The target is DNA-binding protein G5P: MSVKVTVLKNEIDERGGSFKNDAGDNVEYTTRKQKAKLETGGFAYPFDVRLDKGQPGYPEGEYELDIESMLQVNKGVASLSKFTVLRPLHKAAPRAATP

The starting nanobody, numbered sequentially along its chain, is: EVQLLESGGGEVQPGGSLRLSCAASGFTVSRNSMSWYRQAPGKQREWVSTIQPSGSTFYAESVKGRFTISRDNAKNTLYLQMSSLRAEDTAVYYCAKRNDNDDDDYDSDDNYYWGQGTLVTVKP

A model of the two together, with the target as the first chain:
Amino acid sequence: MSVKVTVLKNEIDERGGSFKNDAGDNVEYTTRKQKAKLETGGFAYPFDVRLDKGQPGYPEGEYELDIESMLQVNKGVASLSKFTVLRPLHKAAPRAATP
Amino acid sequence: EVQLLESGGGEVQPGGSLRLSCAASGFTVSRNSMSWYRQAPGKQREWVSTIQPSGSTFYAESVKGRFTISRDNAKNTLYLQMSSLRAEDTAVYYCAKRNDNDDDDYDSDDNYYWGQGTLVTVKP
Repeated sequence: MSVKVTVLKNEIDERGGSFKNDAGDNVEYTTRKQKAKLETGGFAYPFDVRLDKGQPGYPEGEYELDIESMLQVNKGVASLSKFTVLRPLHKAAPRAATP
Repeated sequence: EVQLLESGGGEVQPGGSLRLSCAASGFTVSRNSMSWYRQAPGKQREWVSTIQPSGSTFYAESVKGRFTISRDNAKNTLYLQMSSLRAEDTAVYYCAKRNDNDDDDYDSDDNYYWGQGTLVTVKP
């Protein structure tokens, strides 16, 4: 069983700005997200694919959520990274029409 | 404690090659999104390349086809192989690790751990 993510738009919603930190340096910040749909357990949810700085967007299409690549373990506690990692579904994989 | 130590910089002729290294401690390189940035004199720091835990790699358009990011998981070390170097590649190059434990929702330079940098000079 996998978690399917459908990237709905090629467009990256990029927002950002700058501020001065305590040392007086200009610090630029960004958020870079793509609109998506996440499907699991028979439900679909609106979902934002959060991209790494400099990461190109995923083309529109269907993907699996790469949970293993997102896993972090700190002091024995597992969590998922805020930054989404997707892997493409294998080409021409039939839509699962399972009973 | 997270530490990043870049090395491998130097002077090179146009068209030449260099390999930069970033020795990491306090975390596992292969389990983190790792990046190279550079800063030329008088310019803002710019993103160069990223390798994700999955092994996926990404490059700024200005370096595509000339630079290759890689890692050696056994040595916990990140690399940047630079080829076909141009004068515009002259900069201090920084290794960076994203801080995923920060509650900040924004990607900013304060959300990264940075090395001290290594200077690459491409002679005119």

All structures here are computed, so every effect on binding is a prediction rather than a measurement.

With Q52S, the predicted affinity of the binder for the target falls. Q52, in CDR2, hydrogen-bonds to the target's D52 and Q55, and with serine there the nanobody can no longer be placed reliably. Serine is still polar but much shorter, so it probably cannot reach the same partners.

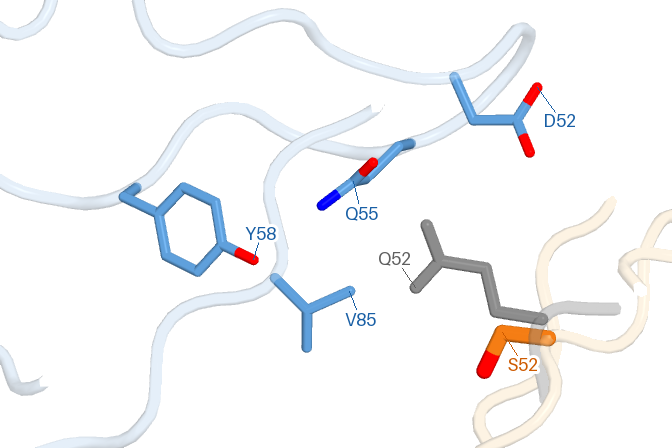
Q52S, with the old side chain in gray, the new one in orange, and target residues D52, Q55, Y58 and V85 in blue. Dashes in these pictures mark polar contacts in a single prediction; only those that persist from model to model count as bonds in the text.

Relative to the starting design, Y106N gives a roughly equivalent predicted binder. This CDR3 tyrosine rests against target Y29, whereas asparagine finds no lasting partner, and the main-chain hydrogen bond between binder D107 and target T30 also goes. The contacts don't explain why these losses cost so little. The tyrosine stays.

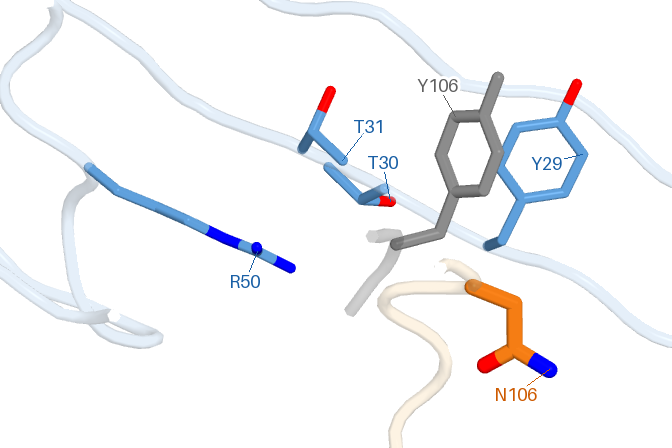
Y106N beside target Y29, T30, T31 and R50.

Modelled binding after R98W and D100L, both in CDR3, deteriorates. R98 lies against target F83, and D100 hydrogen-bonds to target Q72 and S81; the double mutant has no well-defined binding mode. A leucine side chain cannot make those hydrogen bonds, and tryptophan may be too bulky, but either mutation could be responsible.

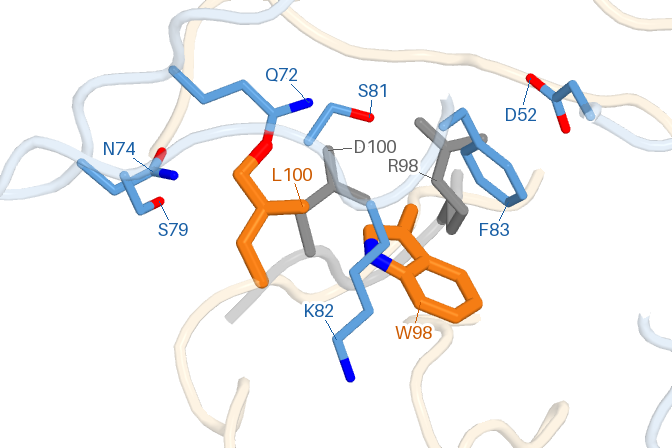
R98W and D100L among target residues including Q72, S81, K82 and F83.

Predicted binding with N101D holds about level. N101 in CDR3 only grazes target N74, and the aspartate makes no consistent contact. This side chain seems to sit at the margin of the interface, where an added charge matters little. The starting sequence remains the best design so far.

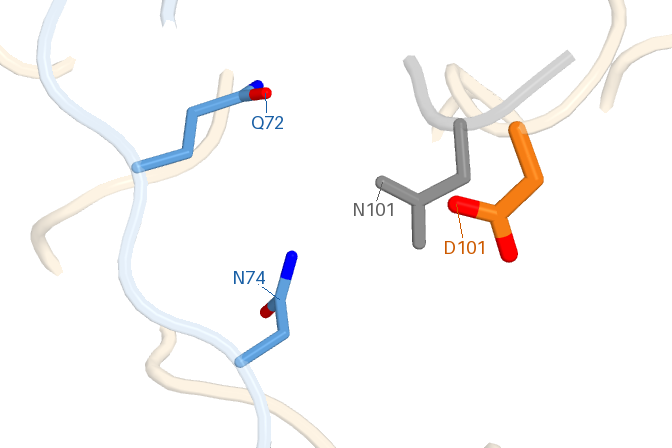
N101D near target Q72 and N74.

For F58N in CDR2 together with S108D in CDR3, the prediction is unfavorable. F58 covers target Q55 and P56, S108 sits against target Y29, and the mutant settles into no dependable position. Losing a broad ring could hurt, as could pressing a carboxylate against an aromatic side chain, and this design doesn't separate the two.

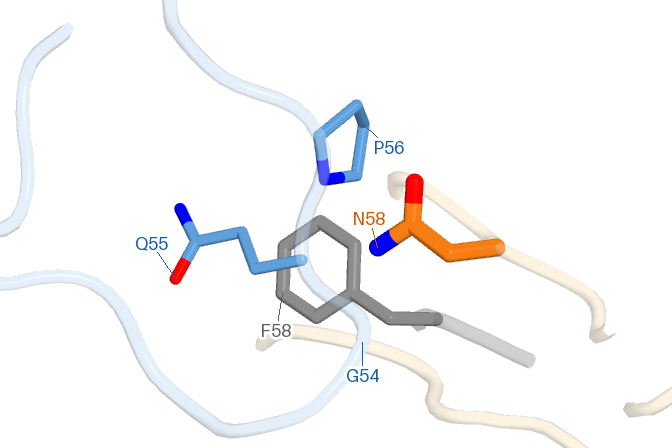
F58N with target G54, Q55 and P56.

According to the structural model, pairing D100Y with D103Y in CDR3 decreases binding. D103 only brushes target K82, while D100 has its hydrogen bonds to target Q72 and S81. No convincing complex emerges with the tyrosines. Both designs that replace D100 fare worse, which suggests that a small hydrogen-bond acceptor suits this spot, though neither changes it alone.

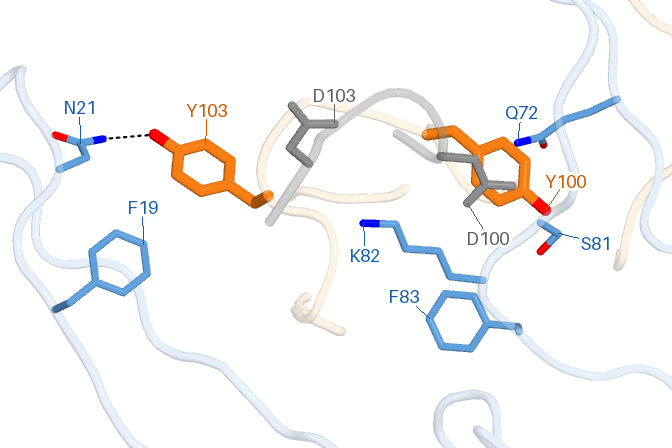
D100Y and D103Y with target residues including Q72, S81 and K82.

With S33N in CDR1 and D104V in CDR3, the computed affinity rises. Asparagine keeps the hydrogen bond that serine makes to target D52. Where D104 hardly meets target K82, V104 hydrogen-bonds to it through its backbone, and binder D107 gains a salt bridge with target K53. Since the new bond at 104 comes from the main chain, the loop may simply sit better, though the credit can't be divided. Both mutations are carried forward.

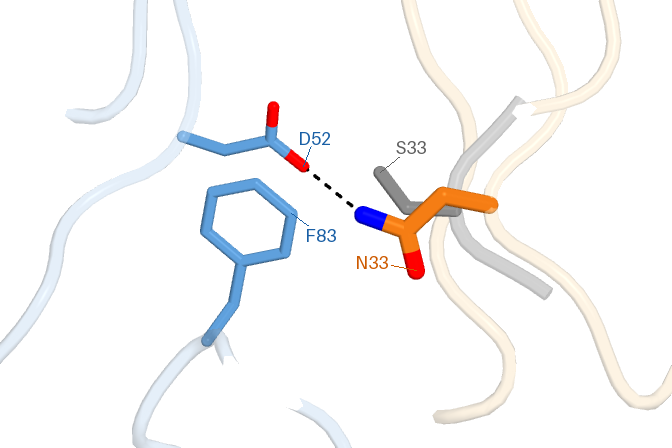
S33N near target D52 and F83.

Relative to this new best design, Y106N makes a poorer predicted binder. Asparagine still touches target Y29, as tyrosine does, but the nanobody shifts. Binder R98 and D105 gain salt bridges to target D52 and R50, respectively, and D107 gains a hydrogen bond to the backbone of target T30. Meanwhile binder N33 and Q52 lose their hydrogen bonds to target D52, and framework Y37 loses its bond to target K53. The ring may help set how the whole binder sits.

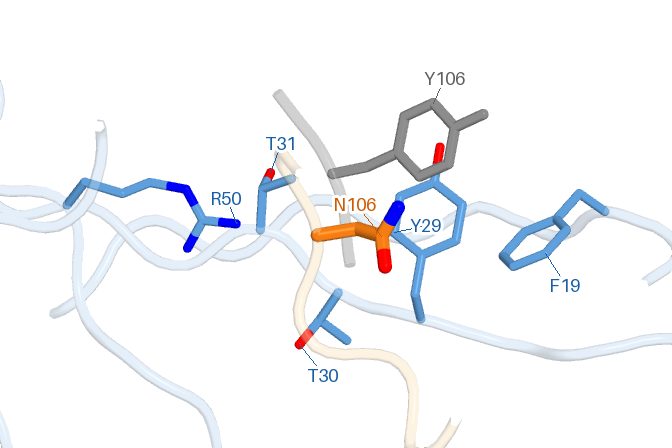
Y106N with target F19, Y29, T30, T31 and R50.

Modelled binding after F58I and S108H deteriorates sharply. In the best design so far, F58 spreads across target D52, G54, Q55 and P56, and S108 meets target Y29. The mutant has no trustworthy placement. Branched isoleucine may be a poor substitute for a flat ring, or histidine may crowd the target tyrosine.

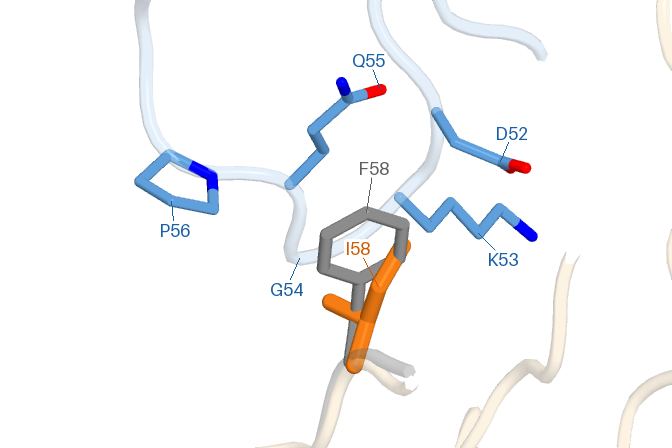
F58I, laid onto the earlier design's pose, with target residues D52 through P56.

Predicted binding with D107R and D110E, both in CDR3, worsens greatly. D107 pairs its backbone with target T30 and forms a salt bridge with target K53, while D110 hydrogen-bonds to target N21 and leans on V27. With one charge reversed and the other moved outward by a methylene, the complex becomes poorly defined. The reversal is chemically the likelier cause.

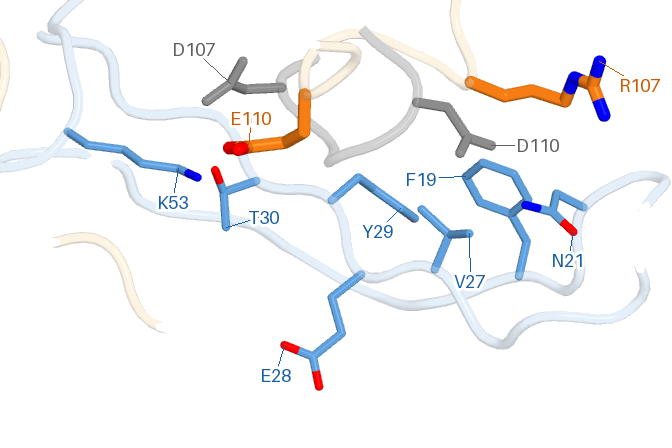
D107R and D110E, laid onto the earlier design's pose, with target residues including N21, V27, T30 and K53.

For the CDR3 pair D105N and S108D, the prediction is strongly unfavorable. D105 forms a salt bridge with target K33, which a neutral amide cannot preserve, and S108D again puts a charge where serine meets target Y29. The mutant yields no reliable structure of the complex, so either change, or both, may be at fault.

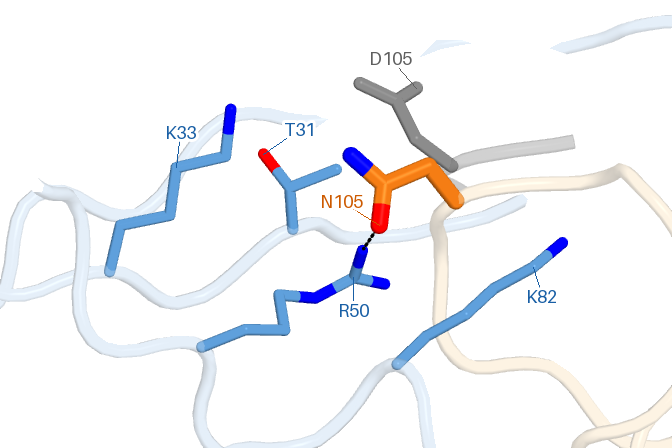
D105N with target T31, K33, R50 and K82.

According to the model, D107R alone greatly decreases binding. The aspartate's backbone bond to target T30 and salt bridge to target K53 give way to an uncertain binding mode, so this mutation needs no help from D110E to do harm. A long, positive side chain near target K53 and R50 probably turns attraction into repulsion.

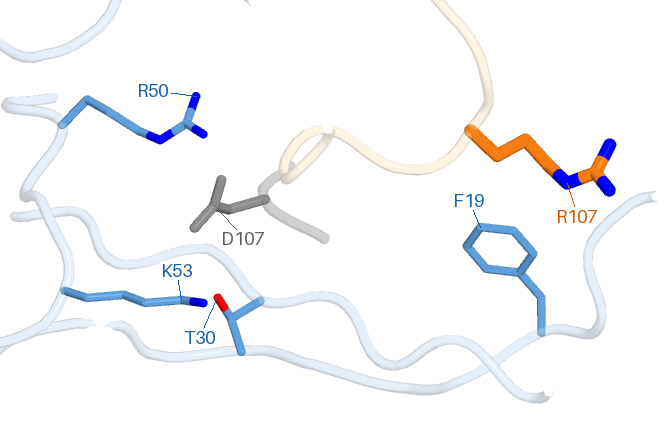
D107R, laid onto the earlier design's pose, with target F19, T30, R50 and K53.

With P53V in CDR2, the predicted affinity rises substantially. Proline only skims target S69, whereas valine sits against it. CDR1 also gains contacts: F27 meets target N74, N32 hydrogen-bonds to that same residue, and the N33 backbone bonds to target Q72. The gain comes despite lost hydrogen bonds from binder N33 and Q52 to target D52, and from the V104 backbone to target K82. Releasing proline's backbone constraint may let the neighbouring loops settle more closely. V53 is carried forward.

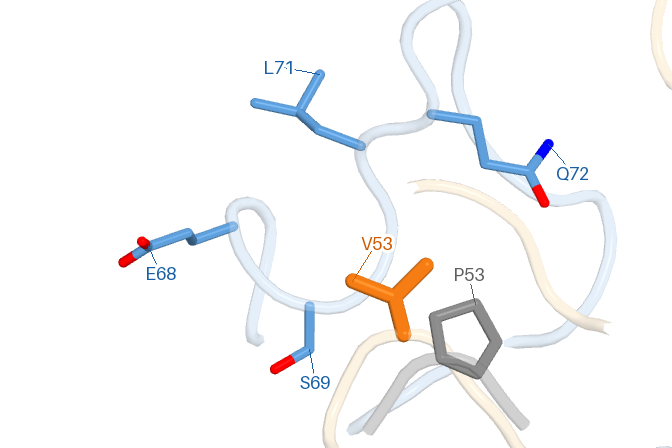
P53V beside target E68, S69, L71 and Q72.

Relative to the best design so far, Q52G in CDR2 with D102S in CDR3 makes a much poorer predicted binder. Q52 now hydrogen-bonds to target Q55, and the D102 backbone to target K82; the mutant cannot be positioned with any certainty. Serine could in principle keep a backbone bond, while glycine removes the glutamine side chain entirely. Together with Q52S, that points toward position 52, although the lost charge at 102 may contribute.

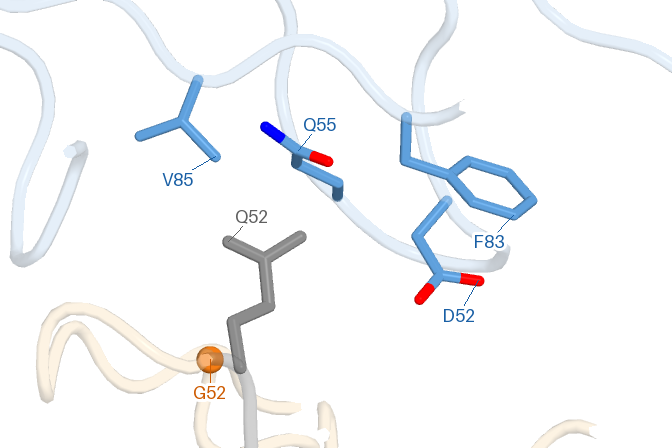
Q52G with target D52, Q55, F83 and V85.

Modelled binding after R98F and D105Q deteriorates markedly. R98 lies along target K82 and F83, close to the like charge of target R50. Phenylalanine removes that repulsion but keeps only the F83 contact. Q105 gives up the salt bridge to target K33 for glancing contacts with T31 and R50, and binder N33 loses its backbone bond to target Q72. Any electrostatic relief is apparently outweighed.

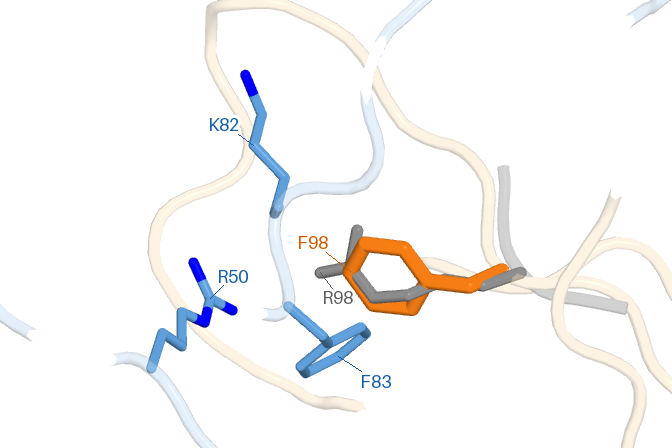
R98F with target R50, K82 and F83.

Predicted binding with R98K and D102R worsens greatly. Lysine stays on target F83 and near R50 but loses arginine's contact with K82. R102 scarcely reaches target K82, to which D102 makes a backbone hydrogen bond. Binder D103 picks up a salt bridge to that lysine, but D100 comes away from it, and the bond from N33 to target Q72 goes again. Added positive charge plausibly suits this basic patch poorly, though the loss of arginine at 98 may matter too.

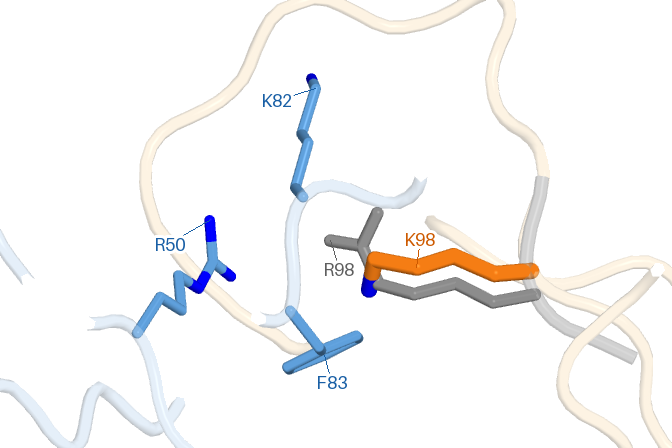
R98K with target R50, K82 and F83.

For Y106N, now in the design carrying V53, the prediction is unfavorable. Here the tyrosine contacts target F19 and Y29, and its backbone bonds to target R50; asparagine keeps only Y29. Binder V104 also loses its backbone bond to target R50. New contacts from binder Q52, D105 and S108 to target D52, R50 and F19, respectively, don't compensate. The ring's value seems to depend on the surrounding interface, since the starting design tolerates its loss.

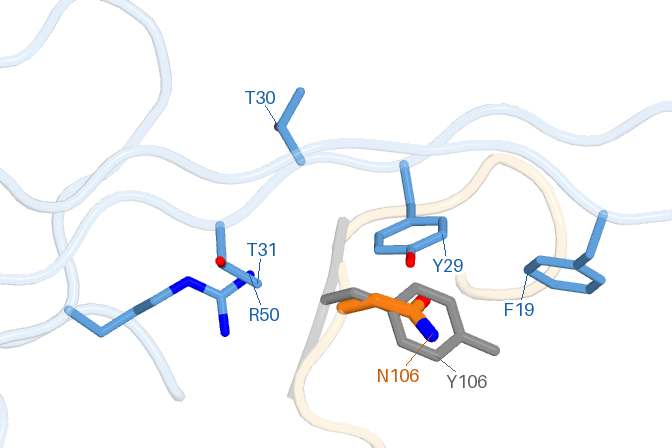
Y106N among target F19, Y29, T30, T31 and R50.

According to the model, S54G in CDR2 with S108T in CDR3 increases binding. Binder position 54 only brushes target S69, before and after. T108 keeps serine's contact with target Y29 and adds F19, while binder D105 closes against target K33 and D110 leaves target V27. Threonine's extra methyl plausibly suits the aromatic patch, although glycine's flexibility could also help. Both mutations are kept.

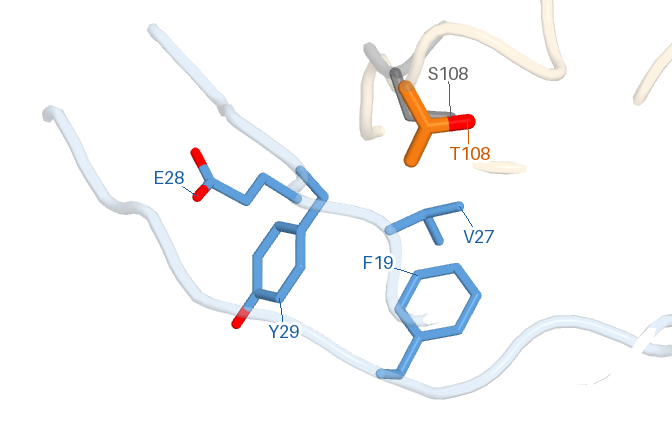
S108T with target F19, V27, E28 and Y29.

With F58W, the computed affinity falls. Tryptophan covers target G54, Q55 and P56 just as phenylalanine does, but binder Q52 loses its hydrogen bond to target Q55, and N33 its backbone bond to target Q72. The larger ring gains no new partner and probably nudges the binder away from existing ones, so F58 stays.

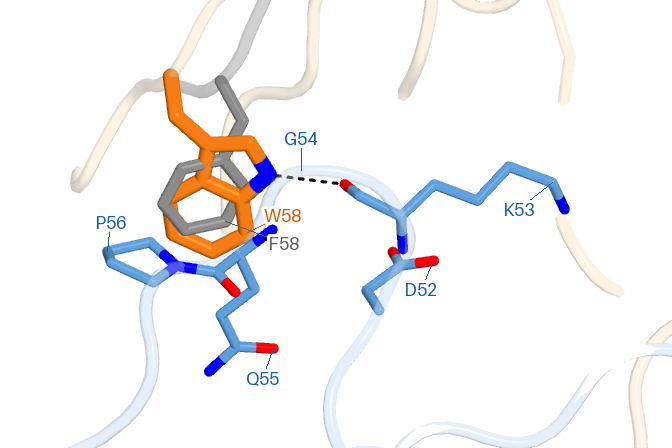
F58W with target residues D52 through P56.

The best design overall carries S33N, P53V, S54G, D104V and S108T. It is predicted to bind far better than the start, with a confidently modelled interface: EVQLLESGGGEVQPGGSLRLSCAASGFTVSRNNMSWYRQAPGKQREWVSTIQVGGSTFYAESVKGRFTISRDNAKNTLYLQMSSLRAEDTAVYYCAKRNDNDDVDYDTDDNYYWGQGTLVTVKP

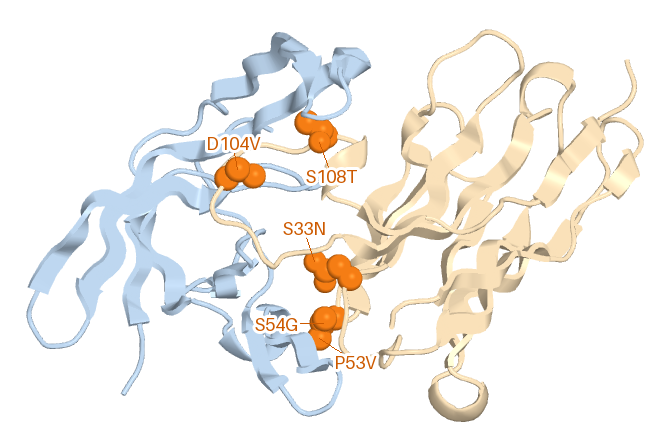
The whole final complex, with the target in pale blue, the binder in pale orange, and side chains that differ from the start as orange spheres.

The predictions favor an acidic CDR3 facing this target's basic residues. In the final complex, binder D102, D105 and D107 form salt bridges with target K82, K33 and R50, respectively, D100 hydrogen-bonds to target Q72, and the loop's backbone bonds to target T30, R50 and K82. The case is firmest for D107, whose reversal is very costly on its own. Against target F19 and Y29, the models favor an aromatic ring at binder position 106 and a small, uncharged side chain at 108, although 108 only ever changes alongside another position.

In CDR2 they favor a long polar side chain at 52 to reach target Q55, phenylalanine at 58 over target G54 to P56, and valine in place of proline at 53. That valine is the clearest single gain, and it comes with closer CDR1 contacts to target Q72 and N74, next to binder R31's hydrogen bonds to the backbone of target E68, L71 and V73.

The predictions argue against arginine at binder position 107, shortening Q52, enlarging F58 and, in the improved designs, trading Y106 for asparagine. Less directly, the paired mutations caution against removing the ring at 58, replacing R98 despite the like charge nearby, stripping the acids from 100, 102 or 105, and putting a charged or bulky residue at 108.